Researcher: The target is a DUF1858 domain-containing protein from Candidatus Peregrinibacteria: MHSVTSKPIQRNMRVIDVIALVPGAESLFLEYGLHCVRCSLNTVETLEEGCLGHGMNEEDIDDLIGDLNELFFCQPKRPEKITVTKAGAEALAHVLQKEEDVQQNFVMTFDGRGSFCLECGEEKSVEGHVFFHPDVPNMCIVVDDRILRRIGGAVIDVREGRFTLDIPGDEKCCEEKECTCE

The starting nanobody, numbered sequentially along its chain, is: QVQLQESGGGLVQAGGSLRLSCTTSGLTSSIAILSWFRQAPGEEREFVGAIEQSNGSTDYADSVKGRFTISRDNAKNTFYLQMNSLKTEDTAVYYCAALLLGRIRFDRDSLYWGQGTQVTVSS

This is the structural model for those sequences.
């Protein structure tokens, strides 16, 4: 099943990873009395742990999970693909040079800071959609359905000595303006 | 863990030249991209240029194109920033930074930084 018919947001997920997947999750957390979820104290905490730490009972936790899943499915529709530029793909292919006889992929996953990163993965070991630049066919990026719903239409490039992920329609508060969590 | 150490900074007259070095150790073979940044007092860090380790390809900020050149000596695990036709506006602390193979973040935390070296260009 390639559709998101299950509950993509579950109580054992880290709070910070839920923030990455679900635009508006922070506002919803505030409605439930959960504050400052981007600060360092929440980098490893699960939804369940955070909720229990704030005195929520099991029914309140279930209500929050239900609301988060509703919010996830209410996200604006996005293209069902991502793009990697030729320059980005060539630079990423260097990172994969470790085993020349075995094609390796990057897998889009959570960075633990409220966004996403690429990790080297084993070929065919991860379910998801496969993307590549046609001029660099040996470097592939795998993106699962949940993440693709959040980042669809994104462009991966290399600029100024680092890789970038440009998600259309997102505000880049911390990159373009200083954002602090007090 | 990779370690980066800049050297070669100092005081130089406008129109002069200076060569900075970035000596790398630790996970040196894992460096994918080596970059130079600079920061003037009261300003944010500004990209200067980068070199891709695998193919030697370079990229530069518009403000330094034609004046600055990045090179490397793999036998010495050292990267260089050759700065020519220096201007007072080039006064800054210069940093080298490395992007390693493996996990790719899309923010500035994906870079490993040296401690910086001061370059002062006097008129």
């Amino acid at each position: 099943m390639h559709s998101v018919t299950s509950k993509p947001i579950q109580r054992n997920m880290r709070v910070i990873d839920v923030i990455a997947l679900v635009p508006g999750a922070e506002s919803l957390f505030l409605e439930y009395g959960l504050h400052c979820v981007r600060c360092s104290l929440n980098t490893v905490e699960t939804l369940e742990e955070g909720c229990l730490g704030h005195g929520m009972n099991e029914e309140d936790i279930d209500d929050l999970i239900g609301d988060l899943n509703e919010l996830f499915f209410c996200q604006p529709k996005r293209p069902e693909k991502i793009t990697v530029t030729k320059a980005g793909a060539e630079a990423l292919a260097h990172v994969l040079q470790k085993e020349e006889d075995v094609q390796q992929n990057f897998v889009m996953t959570f960075d633990g800071r409220g966004s996403f990163c690429l990790e080297c993965g084993e070929e065919k070991s991860v379910e998801g959609h496969v993307f590549f630049h046609p001029d660099v066919p040996n470097m592939c990026i795998v993106v699962d359905d949940r993440i693709l719903r959040r980042i669809g239409g994104a462009v991966i490039d290399v600029r100024e000595g680092r890789f970038t992920l440009d998600i259309p329609g997102d505000e880049k508060c911390c990159e373009e303006k200083e954002c602090t969590c007090e | 863990q990779v370690q980066l150490q800049e050297s070669g900074g100092g005081l130089v007259q406008a129109g002069g030249s200076l060569r900075l070095s970035c000596t790398t150790s630790g996970l040196t073979s894992s460096i994918a991209i080596l970059s130079w940044f600079r920061q003037a007092p009261g300003e944010e860090r500004e990209f200067v240029g980068a070199i891709e380790q695998s193919n030697g390809s370079t990229d530069y900020a518009d403000s330094v194109k034609g004046r600055f050149t990045i090179s490397r000596d793999n036998a010495k695990n050292t990267f260089y920033l050759q700065m020519n036709s220096l201007k007072t506006e080039d006064t800054a602390v210069y940093y080298c930074a490395a992007l390693l193979l493996g996990r790719i973040r899309f923010d500035r935390d994906s870079l490993y930084w040296g401690q910086g070296t001061q370059v002062t260009v006097s008129s």

Modeller: Every structure and binding outcome here comes from computation rather than experiment.

Researcher: How does L99K/R105K/R108K compare with the starting design in affinity?

Modeller: It is predicted to fall short. Binder Leu99 originally rests against target Phe163, while binder Arg105 and Arg108 lie near target Arg113 and Arg162. Lysines keep those like-charge pairings and put a charge at a hydrophobic contact, which may be the cost. The variant has no reliable pose, however, and no single substitution can be blamed.

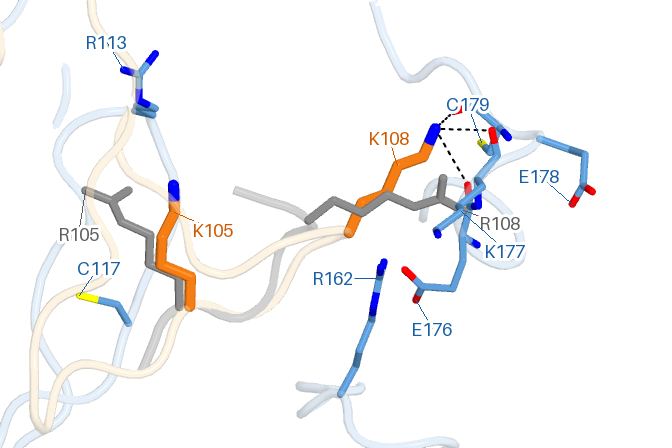
R108K and R105K are shown with target Arg113, Cys117 and Arg162, with old side chains gray, new ones orange and target residues blue. Here and below, any dashes link polar atoms that lie close in one sampled model; the discussion ignores those that don't recur across predictions.

Researcher: Is it true, as my colleague thinks, that F106L binds more poorly?

Modeller: Yes, the prediction agrees. Binder Phe106, in the CDR3 loop, nestles among target Met108, Phe116, Cys117, Leu118, Phe163, Thr164 and Leu165, with a backbone hydrogen bond to target Arg162. Leucine is also hydrophobic, but probably fills this pocket less well than a broad, flat ring. Its own placement is uncertain, and the starting design remains the incumbent.

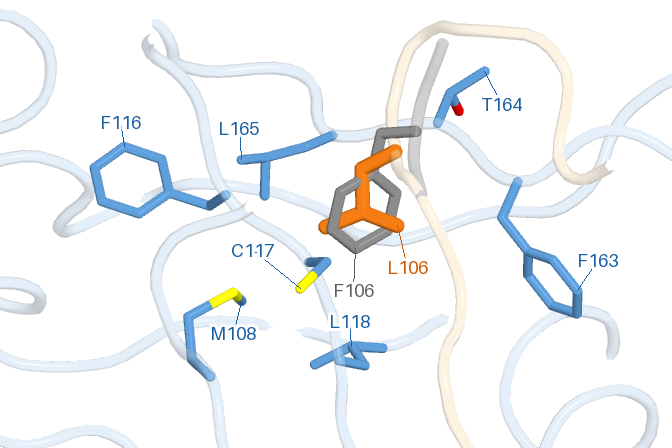
F106L is shown with target Met108, Phe116, Leu118 and Phe163.

Researcher: Is S54A/I104L worth synthesizing if my goal is tighter binding?

Modeller: Likely so: predicted binding improves, making it the incumbent. In CDR2, binder Ala54 still touches target His94 but gives up serine's hydrogen bond. In CDR3, Leu104 keeps the backbone hydrogen bond to target Leu118, though it no longer packs against that residue, and still meets the target's Phe106 and Phe163. Binder Arg105 also gains contact with target Arg113. Leucine's shape may suit this aromatic patch, but either substitution could be responsible.

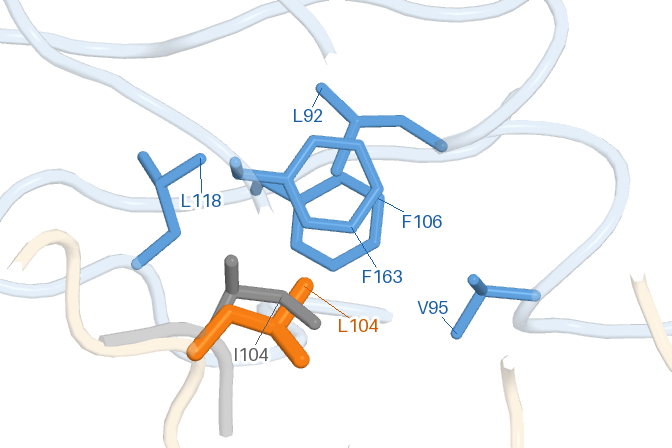
I104L is shown with target Phe106, Leu118 and Phe163.

Researcher: How does G102L compare with this incumbent?

Modeller: Its predicted affinity is lower, so glycine stays. Binder Gly102, in CDR3, only grazes target Leu118, and the leucine variant cannot be placed with confidence. The contacts do not explain the loss.

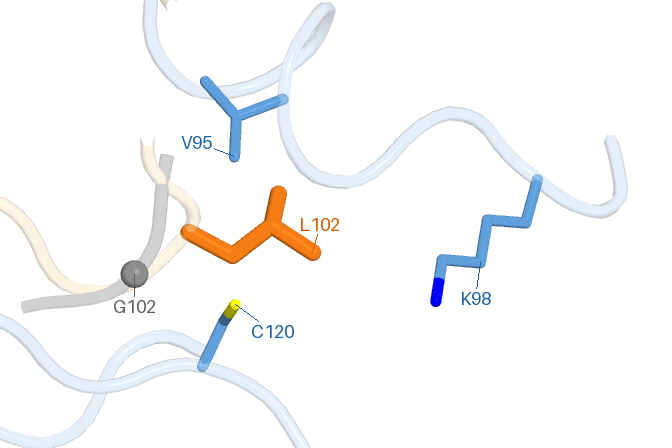
G102L is shown with target Val95, Lys98 and Cys120.

Researcher: My colleague expects F106I to weaken binding. Does it?

Modeller: Yes, and by a large margin in the prediction. It removes the binder's ring from the pocket around target Met108, Phe116 and Phe163, and no dependable pose emerges. Together with the leucine result, this suggests that the pocket needs phenylalanine's size and shape as well as its hydrophobicity.

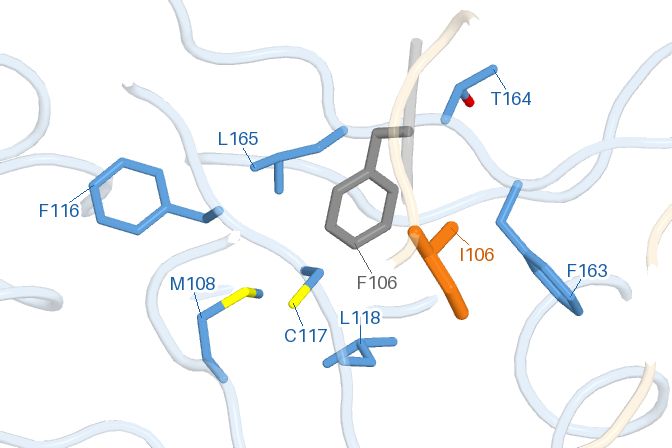
F106I, laid onto the earlier design's pose, is shown with target Met108, Phe116 and Phe163.

Researcher: Would L111Q be worth making for tighter binding?

Modeller: Very likely: it is predicted to bind far better and becomes the incumbent. Binder Leu111, late in CDR3, hardly reaches target Gly161 and Arg162. Glutamine hydrogen-bonds to the backbone of that glycine and lies against the arginine, while binder Glu52 gains contact with target Ala91. The amide probably helps by giving this loop's backbone a polar partner, which leucine's side chain cannot do.

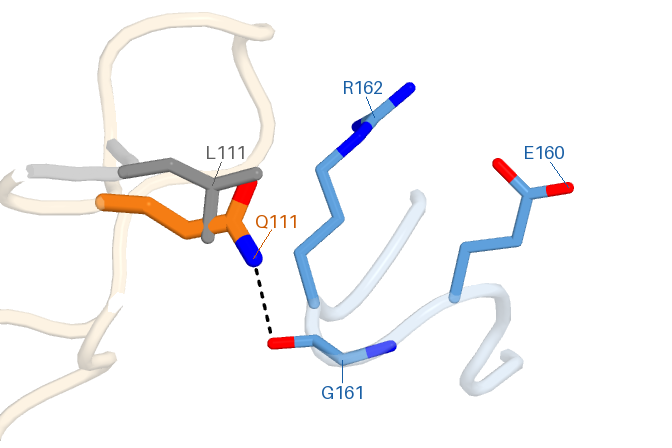
L111Q is shown with target Glu160, Gly161 and Arg162.

Researcher: Where does E52Y/L101I/R103V stand against the incumbent?

Modeller: It outperforms it in the prediction, and all three substitutions carry forward. In CDR2, binder Glu52 touches target Ala91 and hydrogen-bonds to target His94; tyrosine instead spreads across Ala91, His94 and Val95 of that helix. In CDR3, Ile101 keeps target Val95 but loses Lys98. Binder Val103 keeps target Cys117 but forfeits arginine's salt bridge to target Glu119 and its hydrogen bond to the target Phe110 backbone. Binder Ala54 also leaves His94. Tyrosine's broad packing may outweigh these losses, though this design alone cannot show that.

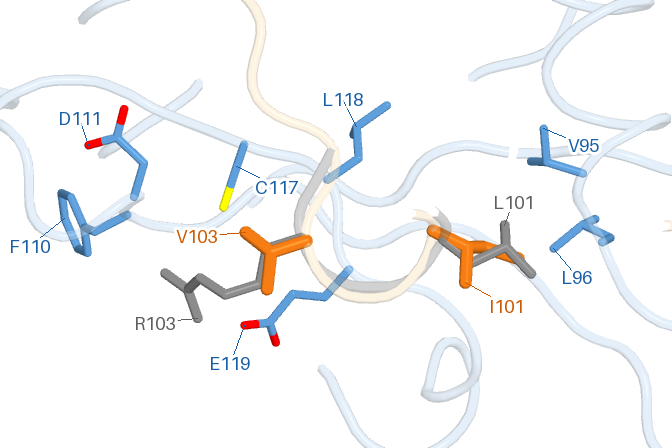
R103V and L101I are shown with target Val95, Phe110, Cys117 and Glu119.

Researcher: Is my colleague right that R105M/F106E/D107H binds more poorly?

Modeller: Yes, it is predicted to be far worse. Binder residue 105 moves from target Asp111 and Arg113 to Cys117, Leu118 and Leu165. Binder Glu106 leaves most of the pocket, touching target Thr164 and pairing backbones with target Phe163. Binder His107 lacks aspartate's salt bridge to target Arg113, and binder Gln111 loses its hydrogen bonds. A carboxylate is costly to bury and may displace the loop, although the substitutions are not separated here.

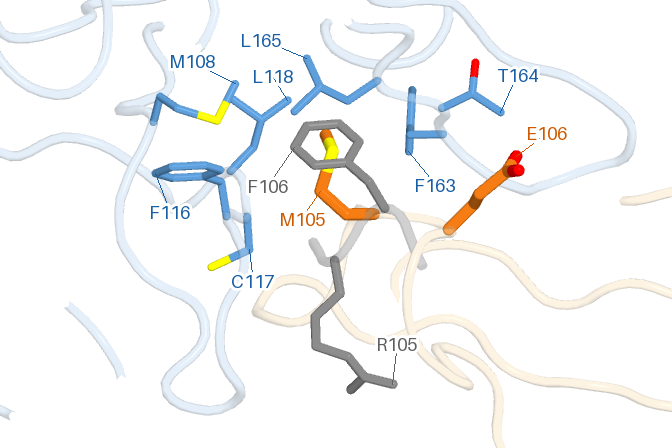
F106E and R105M are shown with target Cys117, Leu118, Phe163 and Leu165.

Researcher: Is S110Y worth synthesizing?

Modeller: No, it is expected to bind worse. Binder Ser110, in CDR3, only brushes target Arg162, whereas tyrosine sits against target Gly161 and hydrogen-bonds to its backbone. New backbone bonds appear elsewhere too, but binder Ile33 loses target Gly161, binder Ile101 loses target Val95, and framework Phe37 shifts from target Glu160 to Arg162. The larger residue seems to gain its contacts by disturbing the wider fit.

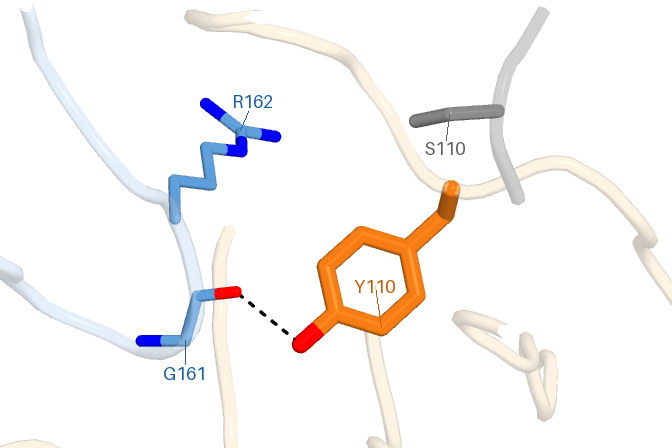
S110Y is shown with target Gly161 and Arg162, with the old binder laid onto the new pose.

Researcher: How does L104F/Q111S compare in affinity?

Modeller: It falls far short of the incumbent in the prediction. Binder Phe104 keeps leucine's contacts and adds target Leu92 and Val95. Binder Ser111, however, makes no lasting contact, where glutamine hydrogen-bonds to the backbone of target Glu160 and Gly161. Binder Phe37 and Tyr52 also lose target Glu160 and His94, respectively. Serine may be too short, or the new ring may push the binder out of position.

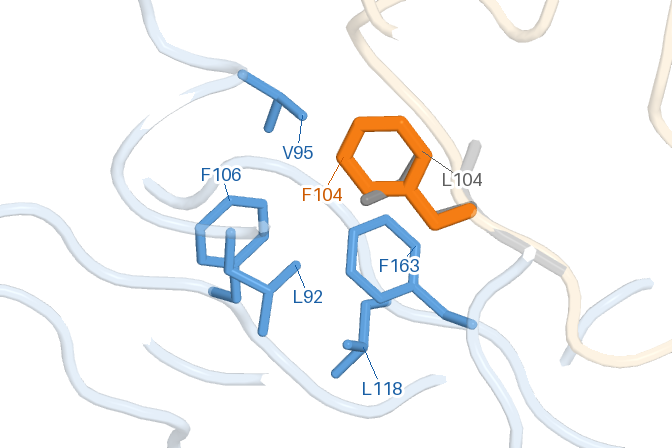
L104F is shown with target Leu92, Val95, Phe106 and Phe163.

Researcher: My colleague thinks I101L/V103R binds more poorly. Is that so?

Modeller: No, it is predicted to bind more strongly and becomes the incumbent. Binder Leu101 has less contact with target Val95 than isoleucine, but binder Arg103 recovers the salt bridge to target Glu119 and the hydrogen bond to the target Phe110 backbone, plausibly explaining the gain. These reversions also leave E52Y as the only difference from the design that introduced Gln111, so the tyrosine is favorable in its own right.

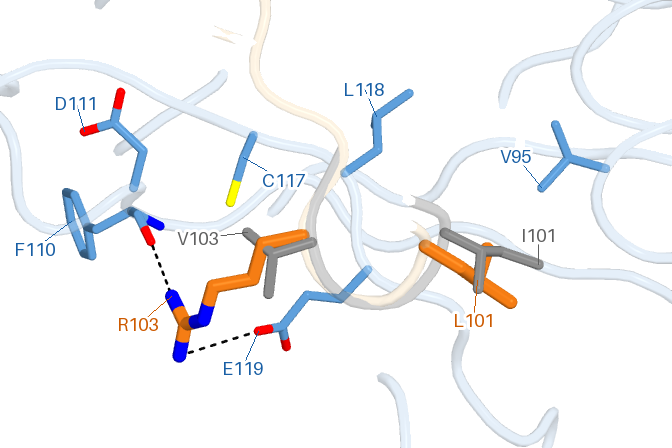
V103R and I101L are shown with target Val95, Phe110, Cys117 and Glu119.

Researcher: Should I make N55S/G102L if I want tighter binding?

Modeller: Probably not; predicted binding looks about the same, so the incumbent stays. In CDR2, Ser55 preserves asparagine's hydrogen bond and packing with target His94 but loses target Gln97. Binder Leu102, like glycine, only skims the target, and binder Ile33 gains target Val95. G102L is unfavorable alone in the earlier design, so its effect may depend on the surrounding sequence.

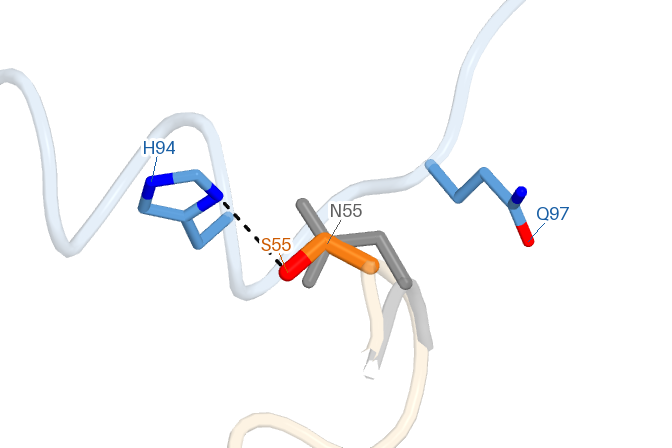
N55S is shown with target His94 and Gln97.

Researcher: How does S57Y/F106P fare against the incumbent?

Modeller: Its predicted affinity is far lower. Binder Tyr57, in CDR2, touches target His94 as serine does, but binder Pro106 retains only target Leu165 from the pocket. Although binder Leu104 gains packing with target Leu118, binder Arg103 loses its hydrogen bond and salt bridge. Proline is the likelier cause, since it removes the aromatic ring and restricts the backbone, but it is not tested alone.

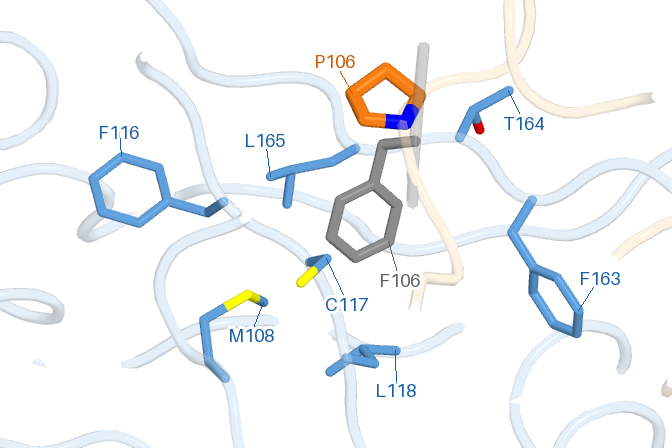
F106P is shown with target Met108, Phe116, Phe163 and Leu165.

Researcher: Does D107P weaken binding, as my colleague suspects?

Modeller: Yes, the predicted loss is large. Binder Asp107 forms a salt bridge with target Arg113, despite lying near the like-charged target Asp111. Proline has no charge and makes only glancing contact with target Phe163, Thr164 and Leu165. Binder Arg105 slips off target Arg113, and binder Phe106 and Gln111 lose hydrogen bonds to target Arg162 and Glu160, respectively. Both the missing charge and a distorted loop may contribute.

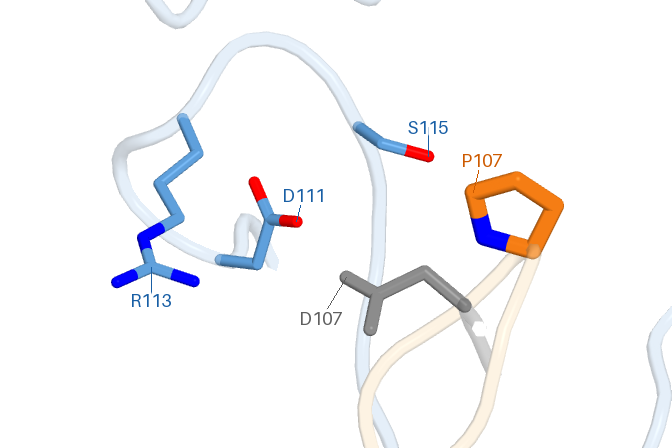
D107P is shown with target Asp111, Arg113 and Ser115.

Researcher: Is S35K/F106Y a candidate for synthesis?

Modeller: No, it is expected to bind far worse. Binder Ser35, in CDR1, sits at the fringe of target Glu160 and Gly161, where lysine may be too bulky. Tyrosine keeps the ring at binder position 106 but brings a hydroxyl to a largely hydrophobic pocket. With no trustworthy pose, either explanation remains possible.

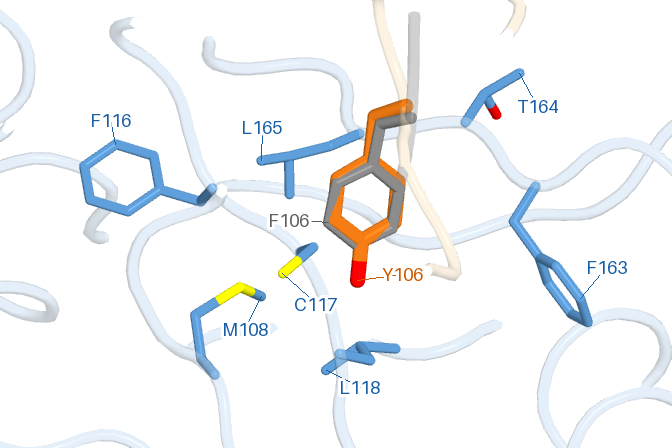
F106Y is shown with target Met108, Phe116, Leu118 and Phe163.

Researcher: How does S57A/R108K compare with the incumbent?

Modeller: The prediction matches it closely, and the substitutions are not kept. Binder Ala57 still touches target His94, suggesting that serine's hydroxyl is dispensable. Binder Lys108 scarcely meets target Arg162, easing a like-charge pairing, but binder Asp109 loses its salt bridge to target Arg113, and binder Arg103 now lies near target Arg14. These changes may cancel out.

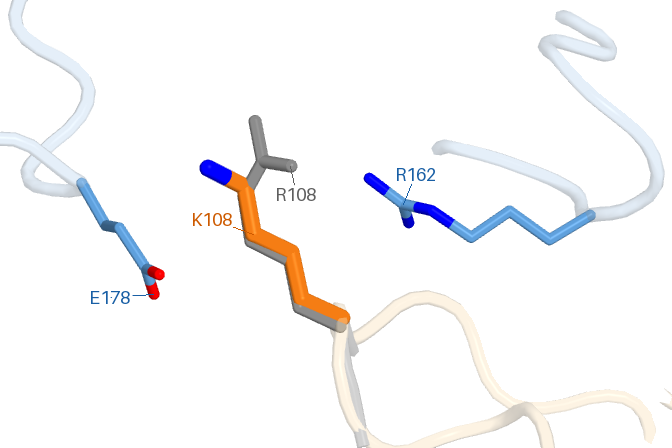
R108K is shown with target Arg162 and Glu178.

Researcher: Which design is best overall?

Modeller: The one carrying E52Y/S54A/I104L/L111Q, which has a confidently modelled interface and is predicted to bind far better than the start: QVQLQESGGGLVQAGGSLRLSCTTSGLTSSIAILSWFRQAPGEEREFVGAIYQANGSTDYADSVKGRFTISRDNAKNTFYLQMNSLKTEDTAVYYCAALLLGRLRFDRDSQYWGQGTQVTVSS

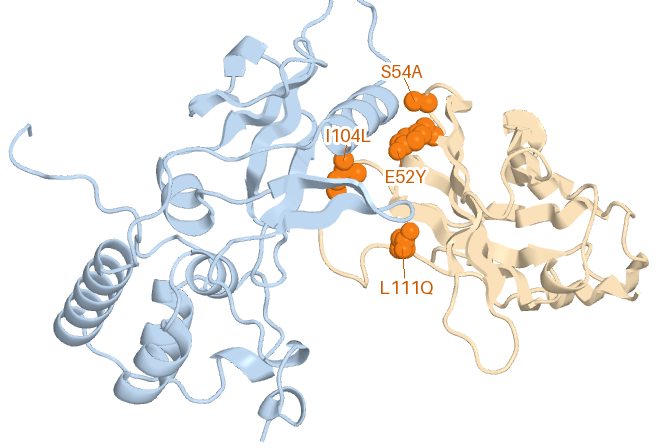
The whole final complex is shown with the target pale blue, the binder pale orange and side chains that differ from the start as orange spheres.

Researcher: What does this target want from a binder?

Modeller: The predictions favor a CDR3 built around binder Phe106, filling the hydrophobic pocket on the target's strands, with Leu104 beside it pairing backbones with target Leu118. Around that core they favor polar side chains with specific partners: binder Arg103 for target Glu119, binder Asp107 for target Arg113, and binder Gln111 for the backbone of target Glu160 and Gly161. In CDR2 they favor Tyr52 against the target helix, while positions 55 and 57 appear to tolerate smaller residues.

They argue against replacing binder Phe106, even with another hydrophobic residue, and against proline at 107 or tyrosine at 110. Lysine at 35 or 99, phenylalanine at 104 and serine at 111 are also suspect, though each appears only alongside other substitutions. New contacts seem most useful when they leave the pocket filled and the wider fit intact.